Mutating a minibinder against a Streptococcus suis HNH endonuclease family protein

The target was an HNH endonuclease family protein from Streptococcus suis, possibly just one domain of it.

Target sequence: MNDIFNYAFNFIDYVLWKNQNNLQEYFFDSRNFRFTYRRSVEHWYPQNPNFEDSGMLRMSDSLLHSFGNLCIITDSQNSKFGNSRPQAKYSQWEKIFGNQSLKLQWMAKLTGNSDDNWNSEVIRGHEDKILTLVKEFFESTKNI

The starting binder was a 64-residue minibinder with two helices: SQEKRDPMAFVAFMITMAKKELRRLRRIQAEAGNGGSEKTKALIEKAEKLLKLLQEGQEILSQN

Co-folded model of the target and the binder:
Amino acid sequence: MNDIFNYAFNFIDYVLWKNQNNLQEYFFDSRNFRFTYRRSVEHWYPQNPNFEDSGMLRMSDSLLHSFGNLCIITDSQNSKFGNSRPQAKYSQWEKIFGNQSLKLQWMAKLTGNSDDNWNSEVIRGHEDKILTLVKEFFESTKNI
Amino acid sequence: SQEKRDPMAFVAFMITMAKKELRRLRRIQAEAGNGGSEKTKALIEKAEKLLKLLQEGQEILSQN
């Protein structure tokens, strides 16, 4: 029924939430985060950028579909984002981020007010940090 | 959440699902005839990274 990546991204948010005291600077609001049903995998950099957003090039499939460019959102939130560019999604943060995925908040914070901040180096760095945090979670769970 | 109550069972479940997705994607890639699409290759890469992470987690958890 559920896609494996729905489980993976919800698990990642659990890991981030569990470690939130050490990650406070990466989130807008982790204290109001609630585990709610989220099943829509979102491409922060869109797969098919709007042609009228001139200058936005398609990213490689490797970057587009990487853990660095993906997060999970509700179906309602997916309808509101569409294929918007990262800066446009960021600009809505006060209306959407309070009870949203912690990974989404982190990606928005890395983007800030400029699409240029969301580039291949930042995406790969974010991916590496996420995977490292999950591995560290397994290590800490083993020792308890 | 399920991972909080029984992390080994959760990881095993996830490994099973990741392997199923990899088999599906690899079949699609093989049937394409010319090495498949770049999108399918990217999806395989992502699923492989997930599976590797989960298998490492399973090994870590099993050391207790």

The site was mostly helical. The binder's first helix lay against target Ile4, Tyr7 and Phe11. Its second ran from target Asp61 and His65, past Phe5 and Phe67, to Phe138 and Lys142.

All structures and binding effects here are computed estimates that experiments would have to confirm. A script chose the mutations, and each mutant was built on and compared with the current lead, the best design so far. Only improvements were carried forward.

The binder was first changed by K19R, at a lysine with no lasting target contact. No net effect on binding was predicted. Arginine found no partner either, and it kept the same charge.

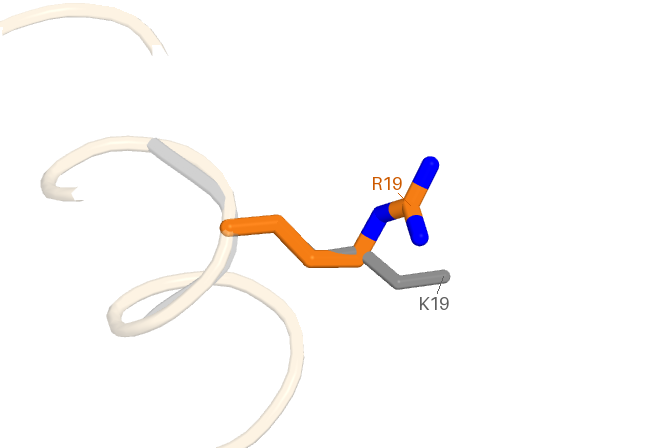
K19R, with the old side chain gray and the new one orange; target residues, blue in close-ups, are too distant to appear here. Throughout, dashed lines are the polar contacts of just the one model drawn; the discussion ignores those that don't recur across predictions.

M17E and E38D replaced a methionine resting on target Ile4 and Tyr7 and a glutamate against target Asp61. Predicted binding went up, making this the current lead. Glu17 touched only Ile4, while Asp38 sat close to the like-charged Asp61. These contacts did not explain the gain.

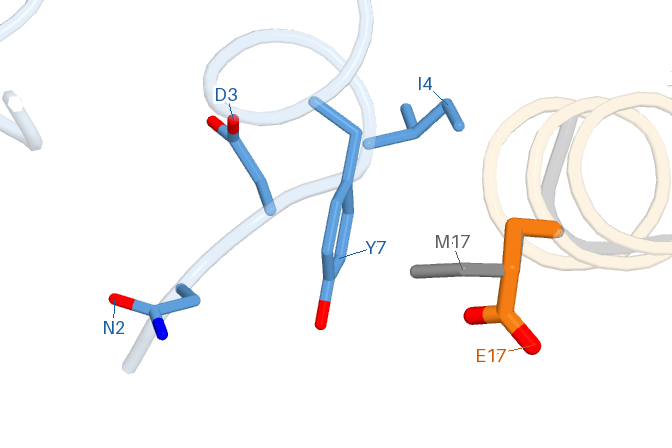
M17E with target Ile4 and Tyr7.

F13S, E45V and L61F altered a ring on target Tyr7, a glutamate grazing target Ser62, and a leucine on target Phe138, Thr141 and Lys142. The target was predicted to find this a far looser partner. The binder could not be placed reliably. Losing the ring or crowding the leucine's spot could each have contributed.

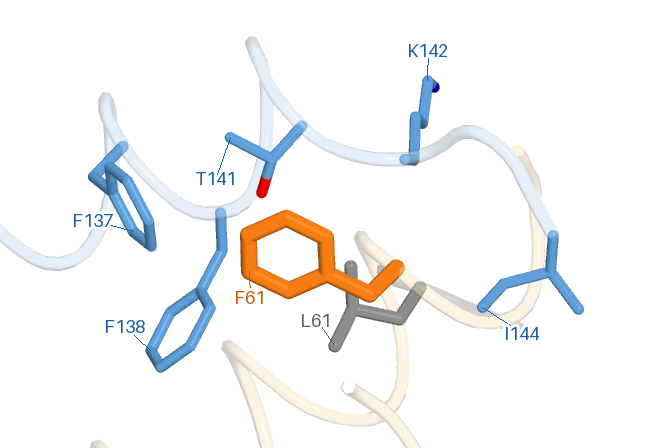
L61F laid onto the earlier pose, with target Phe138, Thr141 and Lys142.

F13L changed only the ring that lay against target Tyr7. What followed was a large predicted impairment. Leu13 made no lasting target contact, suggesting that hydrophobicity was not enough and that Tyr7 needed the reach and flat face of an aromatic ring.

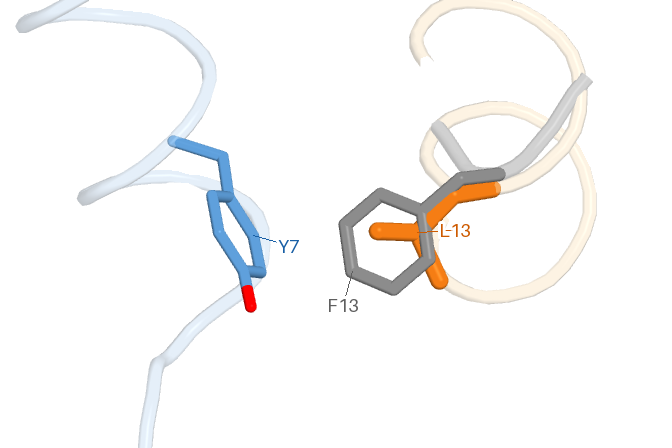
F13L with target Tyr7.

M14Y and L50F replaced a methionine on target Ile4, Tyr7 and Ala8 and a leucine on target Phe5, Ala8 and Phe67. Computed binding fell sharply, with no dependable model of the complex. Both original residues met Ala8, so two rigid rings may have overfilled a shared space.

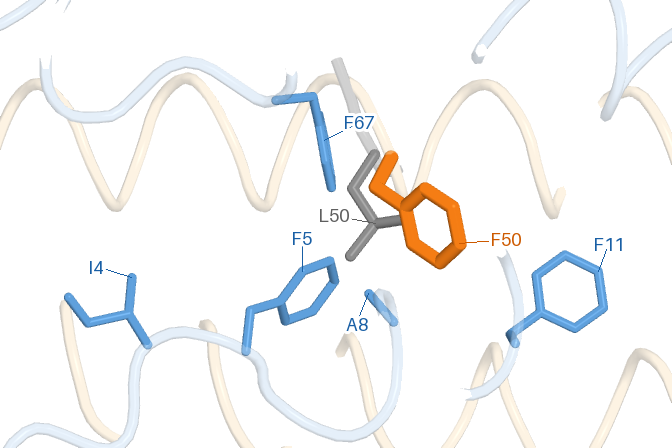
L50F with target Phe5, Ala8 and Phe67.

I60M and L61E changed neighbours that together covered target Phe138, Glu139, Thr141 and Lys142. The prediction was a much looser partner, whose position was uncertain. Putting a charge against Phe138 was a plausible cost, though the methionine's share was unknown.

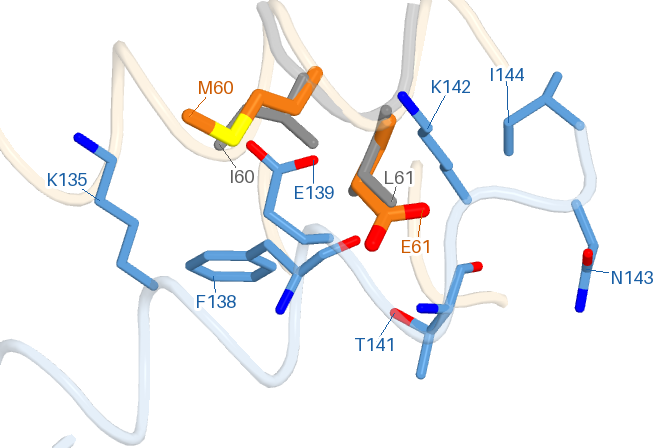
I60M and L61E laid onto the earlier pose, with target Phe138, Glu139, Thr141 and Lys142.

F10Q, K39E and K46R came next. Binder Phe10 had touched target Phe11, Lys39 had met target Asp61 and His65, and Lys46 had lain across target Phe5, Phe67 and Leu70. Predicted binding was enhanced, and all three joined the current lead. The new residues kept those partners, and Glu39 added a hydrogen bond to His65. Binder Met14 also reached target Phe11. No single mutation could be credited.

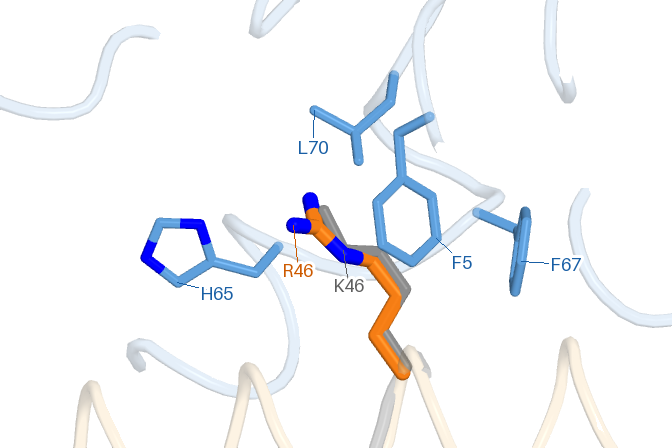
K46R with target Phe5, His65, Phe67 and Leu70.

E39K and I60V replaced the glutamate bonded to target His65 and the isoleucine on target Phe138, Glu139 and Lys142. Modelled binding stayed about flat. Valine kept all three contacts. The hydrogen bonds to target His65 and Ser62 and a salt bridge to target Lys135 disappeared, so these polar links seemed dispensable.

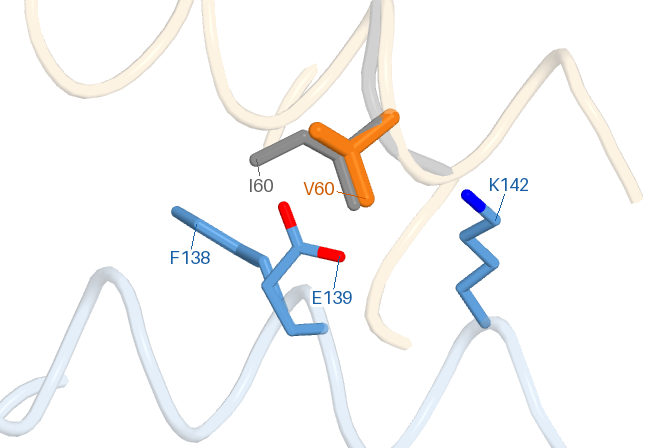
I60V with target Phe138, Glu139 and Lys142.

A42M and E56Q changed an alanine tucked against target Asp61 and His65 and the glutamate paired with target Lys135. A far looser partner was predicted. Met42 met target Asp61 and Ser62, Gln56 only brushed Lys135, and the binder lost hydrogen bonds to Asp61, Ser62 and His65. The longer side chain at 42 may have wedged the helix away.

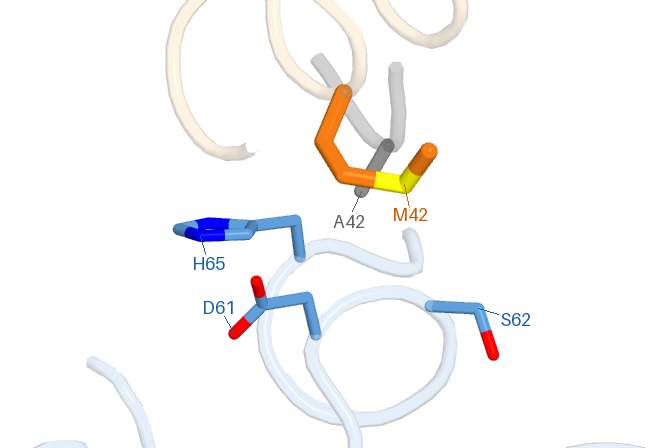
A42M with target Asp61, Ser62 and His65.

The binder was then changed by A42F, L43V and L61I, at that same alanine, a leucine on target His65 and a leucine on target Phe138 and Thr141. Computed binding was impaired. Ile61 kept its partners, but Val43 left His65. Phe42 lay against target Asp61, Ser62 and His65, and the same three hydrogen bonds vanished, again hinting at crowding.

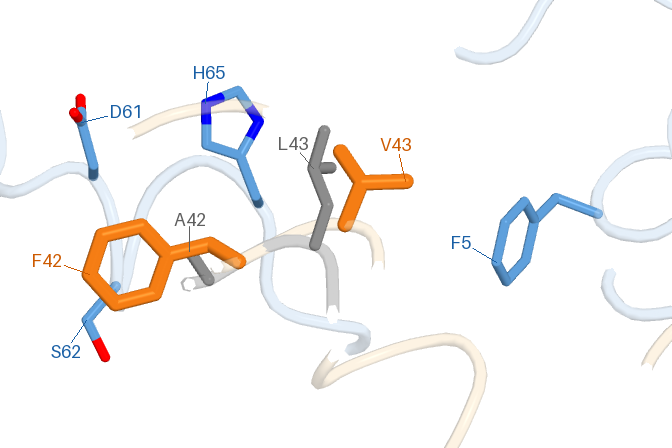
A42F and L43V with target Phe5, Asp61, Ser62 and His65.

P7V replaced a first-helix proline that touched target Thr141. Predicted binding rose, and this became the current lead. Val7 reached target Phe11 and Phe137 as well as Thr141. Nearby, binder Glu3 gained a hydrogen bond to target Tyr14 and a salt bridge to target Lys18, while binder Ser1 bonded to the backbone of target Ile144. Valine probably suited the aromatic patch better, and restoring the backbone NH that proline lacks may have helped the helix settle.

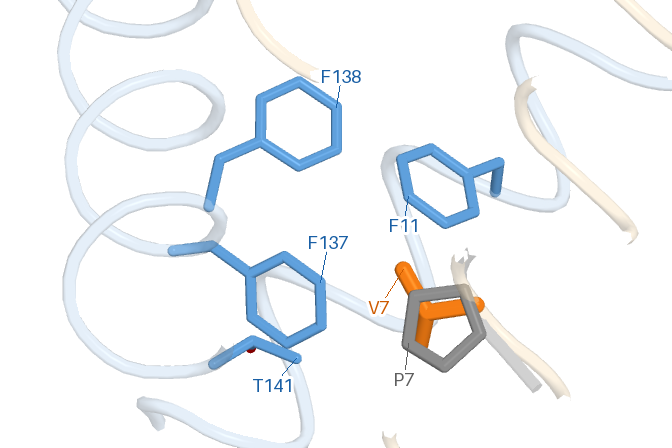
P7V with target Phe11, Phe137, Phe138 and Thr141.

With L43H, at the leucine on target His65, the target was predicted to find an essentially unchanged partner. Histidine preserved that contact. Binder Glu39 lost its hydrogen bond to His65 while binder Arg46 gained one to that residue's backbone, perhaps an even trade.

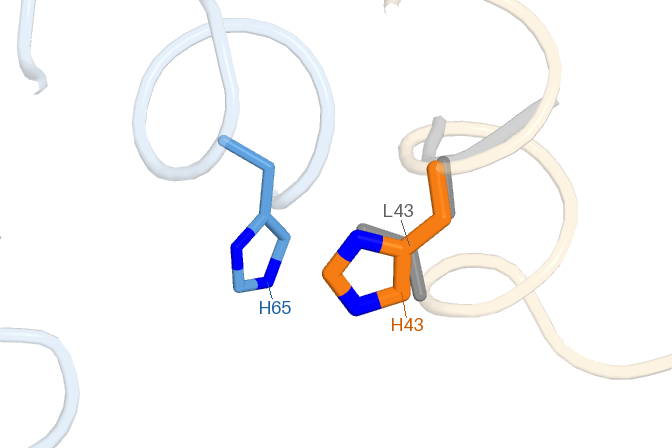
L43H with target His65.

S1T, V11I and E39D altered a serine bonded to target Ile144, a valine on target Phe138, and a glutamate bonded to target Gln47, Asp61 and His65. Predicted binding suffered. Thr1 lost its hydrogen bond, and Ile11 stayed on Phe138. Asp39 lost Gln47 and brought its charge near Asp61, a possible source of repulsion.

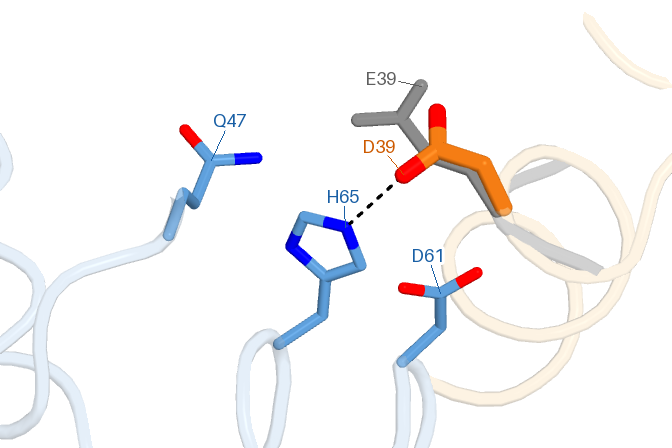
E39D with target Gln47, Asp61 and His65.

K4A, Q10N and A42K changed a lysine on target Thr141 and Lys142, a glutamine grazing target Phe11, and the alanine on target Asp61 and His65. Modelled binding went down. Ala4 lost a hydrogen bond to the Lys142 backbone, Asn10 remained marginal, and Lys42 traded His65 for target Ser62. Bulk at 42 was again a suspect, though not isolated.

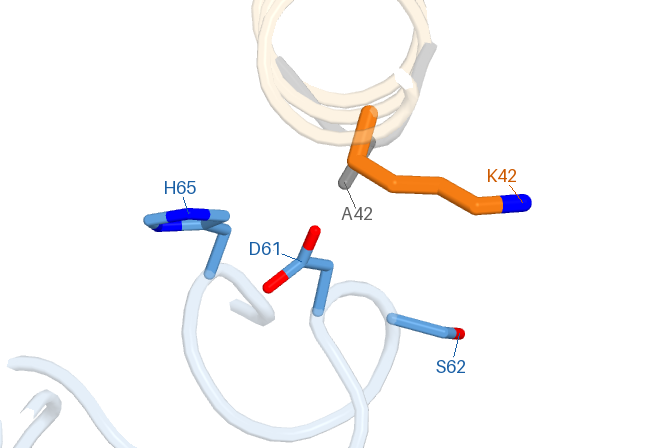
A42K with target Asp61, Ser62 and His65.

L53Y and L54V replaced one leucine on target Val134, Lys135 and Phe138 and another with no regular partner. The mutant was expected to bind about as tightly. Tyr53 switched to target Leu131, and Val54 stayed out of contact. New packing along the first helix may have offset the losses.

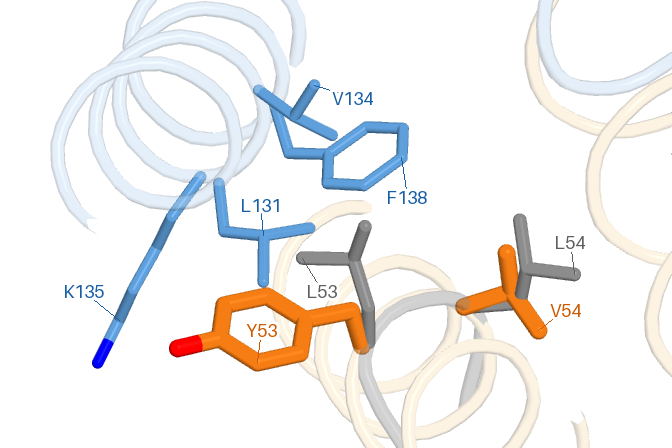
L53Y and L54V with target Leu131, Val134, Lys135 and Phe138.

K4Y and E56Y changed the lysine bonded to target Lys142 and the glutamate paired with target Lys135. No net effect was computed. Tyr4 only skimmed target Thr141, but Tyr56 lay against Lys135 and hydrogen-bonded to target Glu139, possibly compensating.

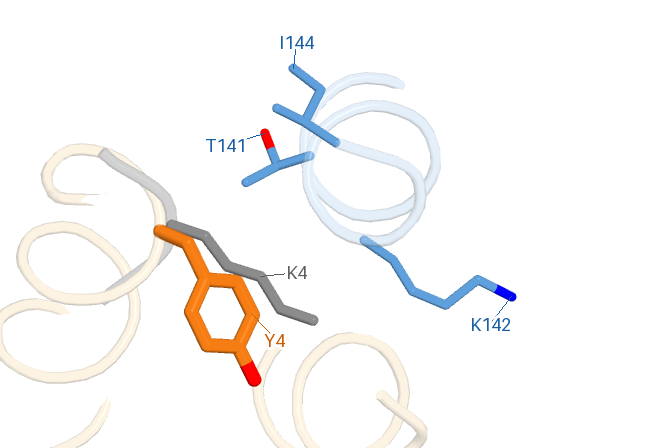
K4Y with target Thr141, Lys142 and Ile144.

K49N and E56D shortened residues that formed salt bridges with target Glu127 and Lys135, respectively. Predicted binding was roughly level. Both bridges disappeared, so they were probably worth little, although removing binder Lys49 may also have relieved repulsion from target Arg124.

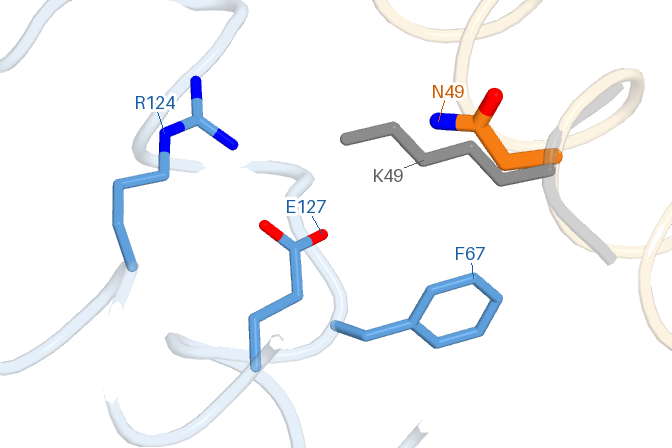
K49N with target Phe67, Arg124 and Glu127.

F13Y added a hydroxyl to the ring on target Tyr7. The modelled result was a partner of similar strength. Tyr13 kept the contact that leucine had lost, supporting the idea that the ring mattered.

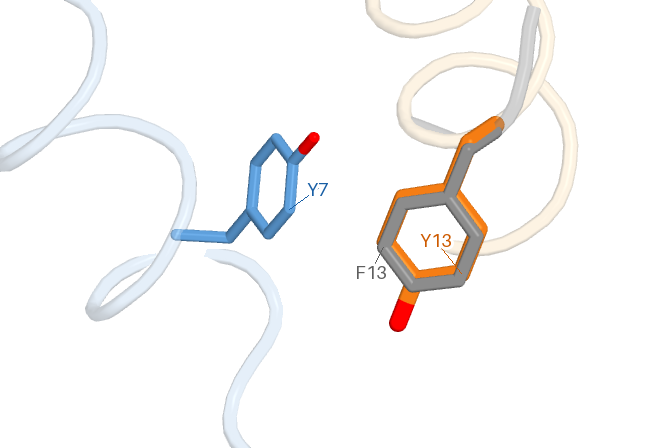
F13Y with target Tyr7.

E39K alone reversed the charge of the glutamate bonded to target Gln47, Asp61 and His65. No net change in binding was predicted. Lys39 lost both side-chain hydrogen bonds but kept the backbone bond to Asp61 and the packing against His65. A long side chain seemed more useful here than a particular charge.

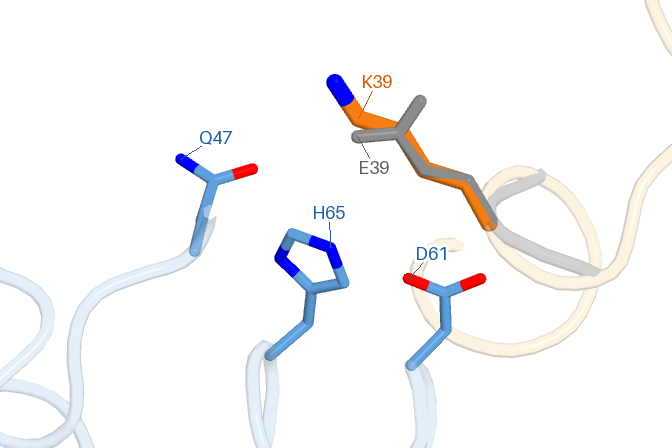
E39K with target Gln47, Asp61 and His65.

The best design carried P7V, F10Q, M17E, E38D, K39E and K46R. It was predicted to bind far better than the starting binder, with a confidently modelled interface.

Final sequence: SQEKRDVMAQVAFMITEAKKELRRLRRIQAEAGNGGSDETKALIERAEKLLKLLQEGQEILSQN

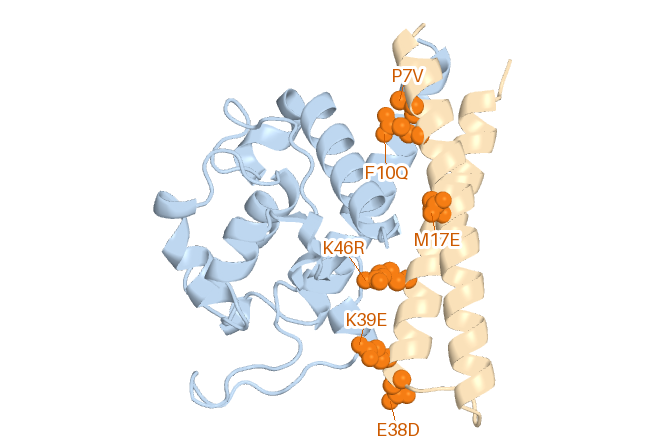
The final complex, with the target pale blue, the binder pale orange and side chains that differ from the start as orange spheres.

Overall, the predictions favored a binder that fitted closely against this target's aromatic residues. On the first helix, that meant valine at 7 against target Phe11 and Phe137, and phenylalanine or tyrosine at 13 against target Tyr7. Single mutations supported both choices. With less direct evidence, they favored keeping binder Met14 and Leu50 on the patch around target Ile4, Phe5 and Ala8, and branched hydrophobic residues at 60 and 61 against target Phe138. Near target Asp61 and His65, they favored alanine at 42 and a long side chain of either charge at 39.

The changes to avoid, by these predictions, were losing the ring at 13 and, on evidence from combined mutations, adding bulk at 42, rings at 14 and 50, or a charge at 61. The salt bridges at binder positions 49 and 56 could be given up together at little predicted cost.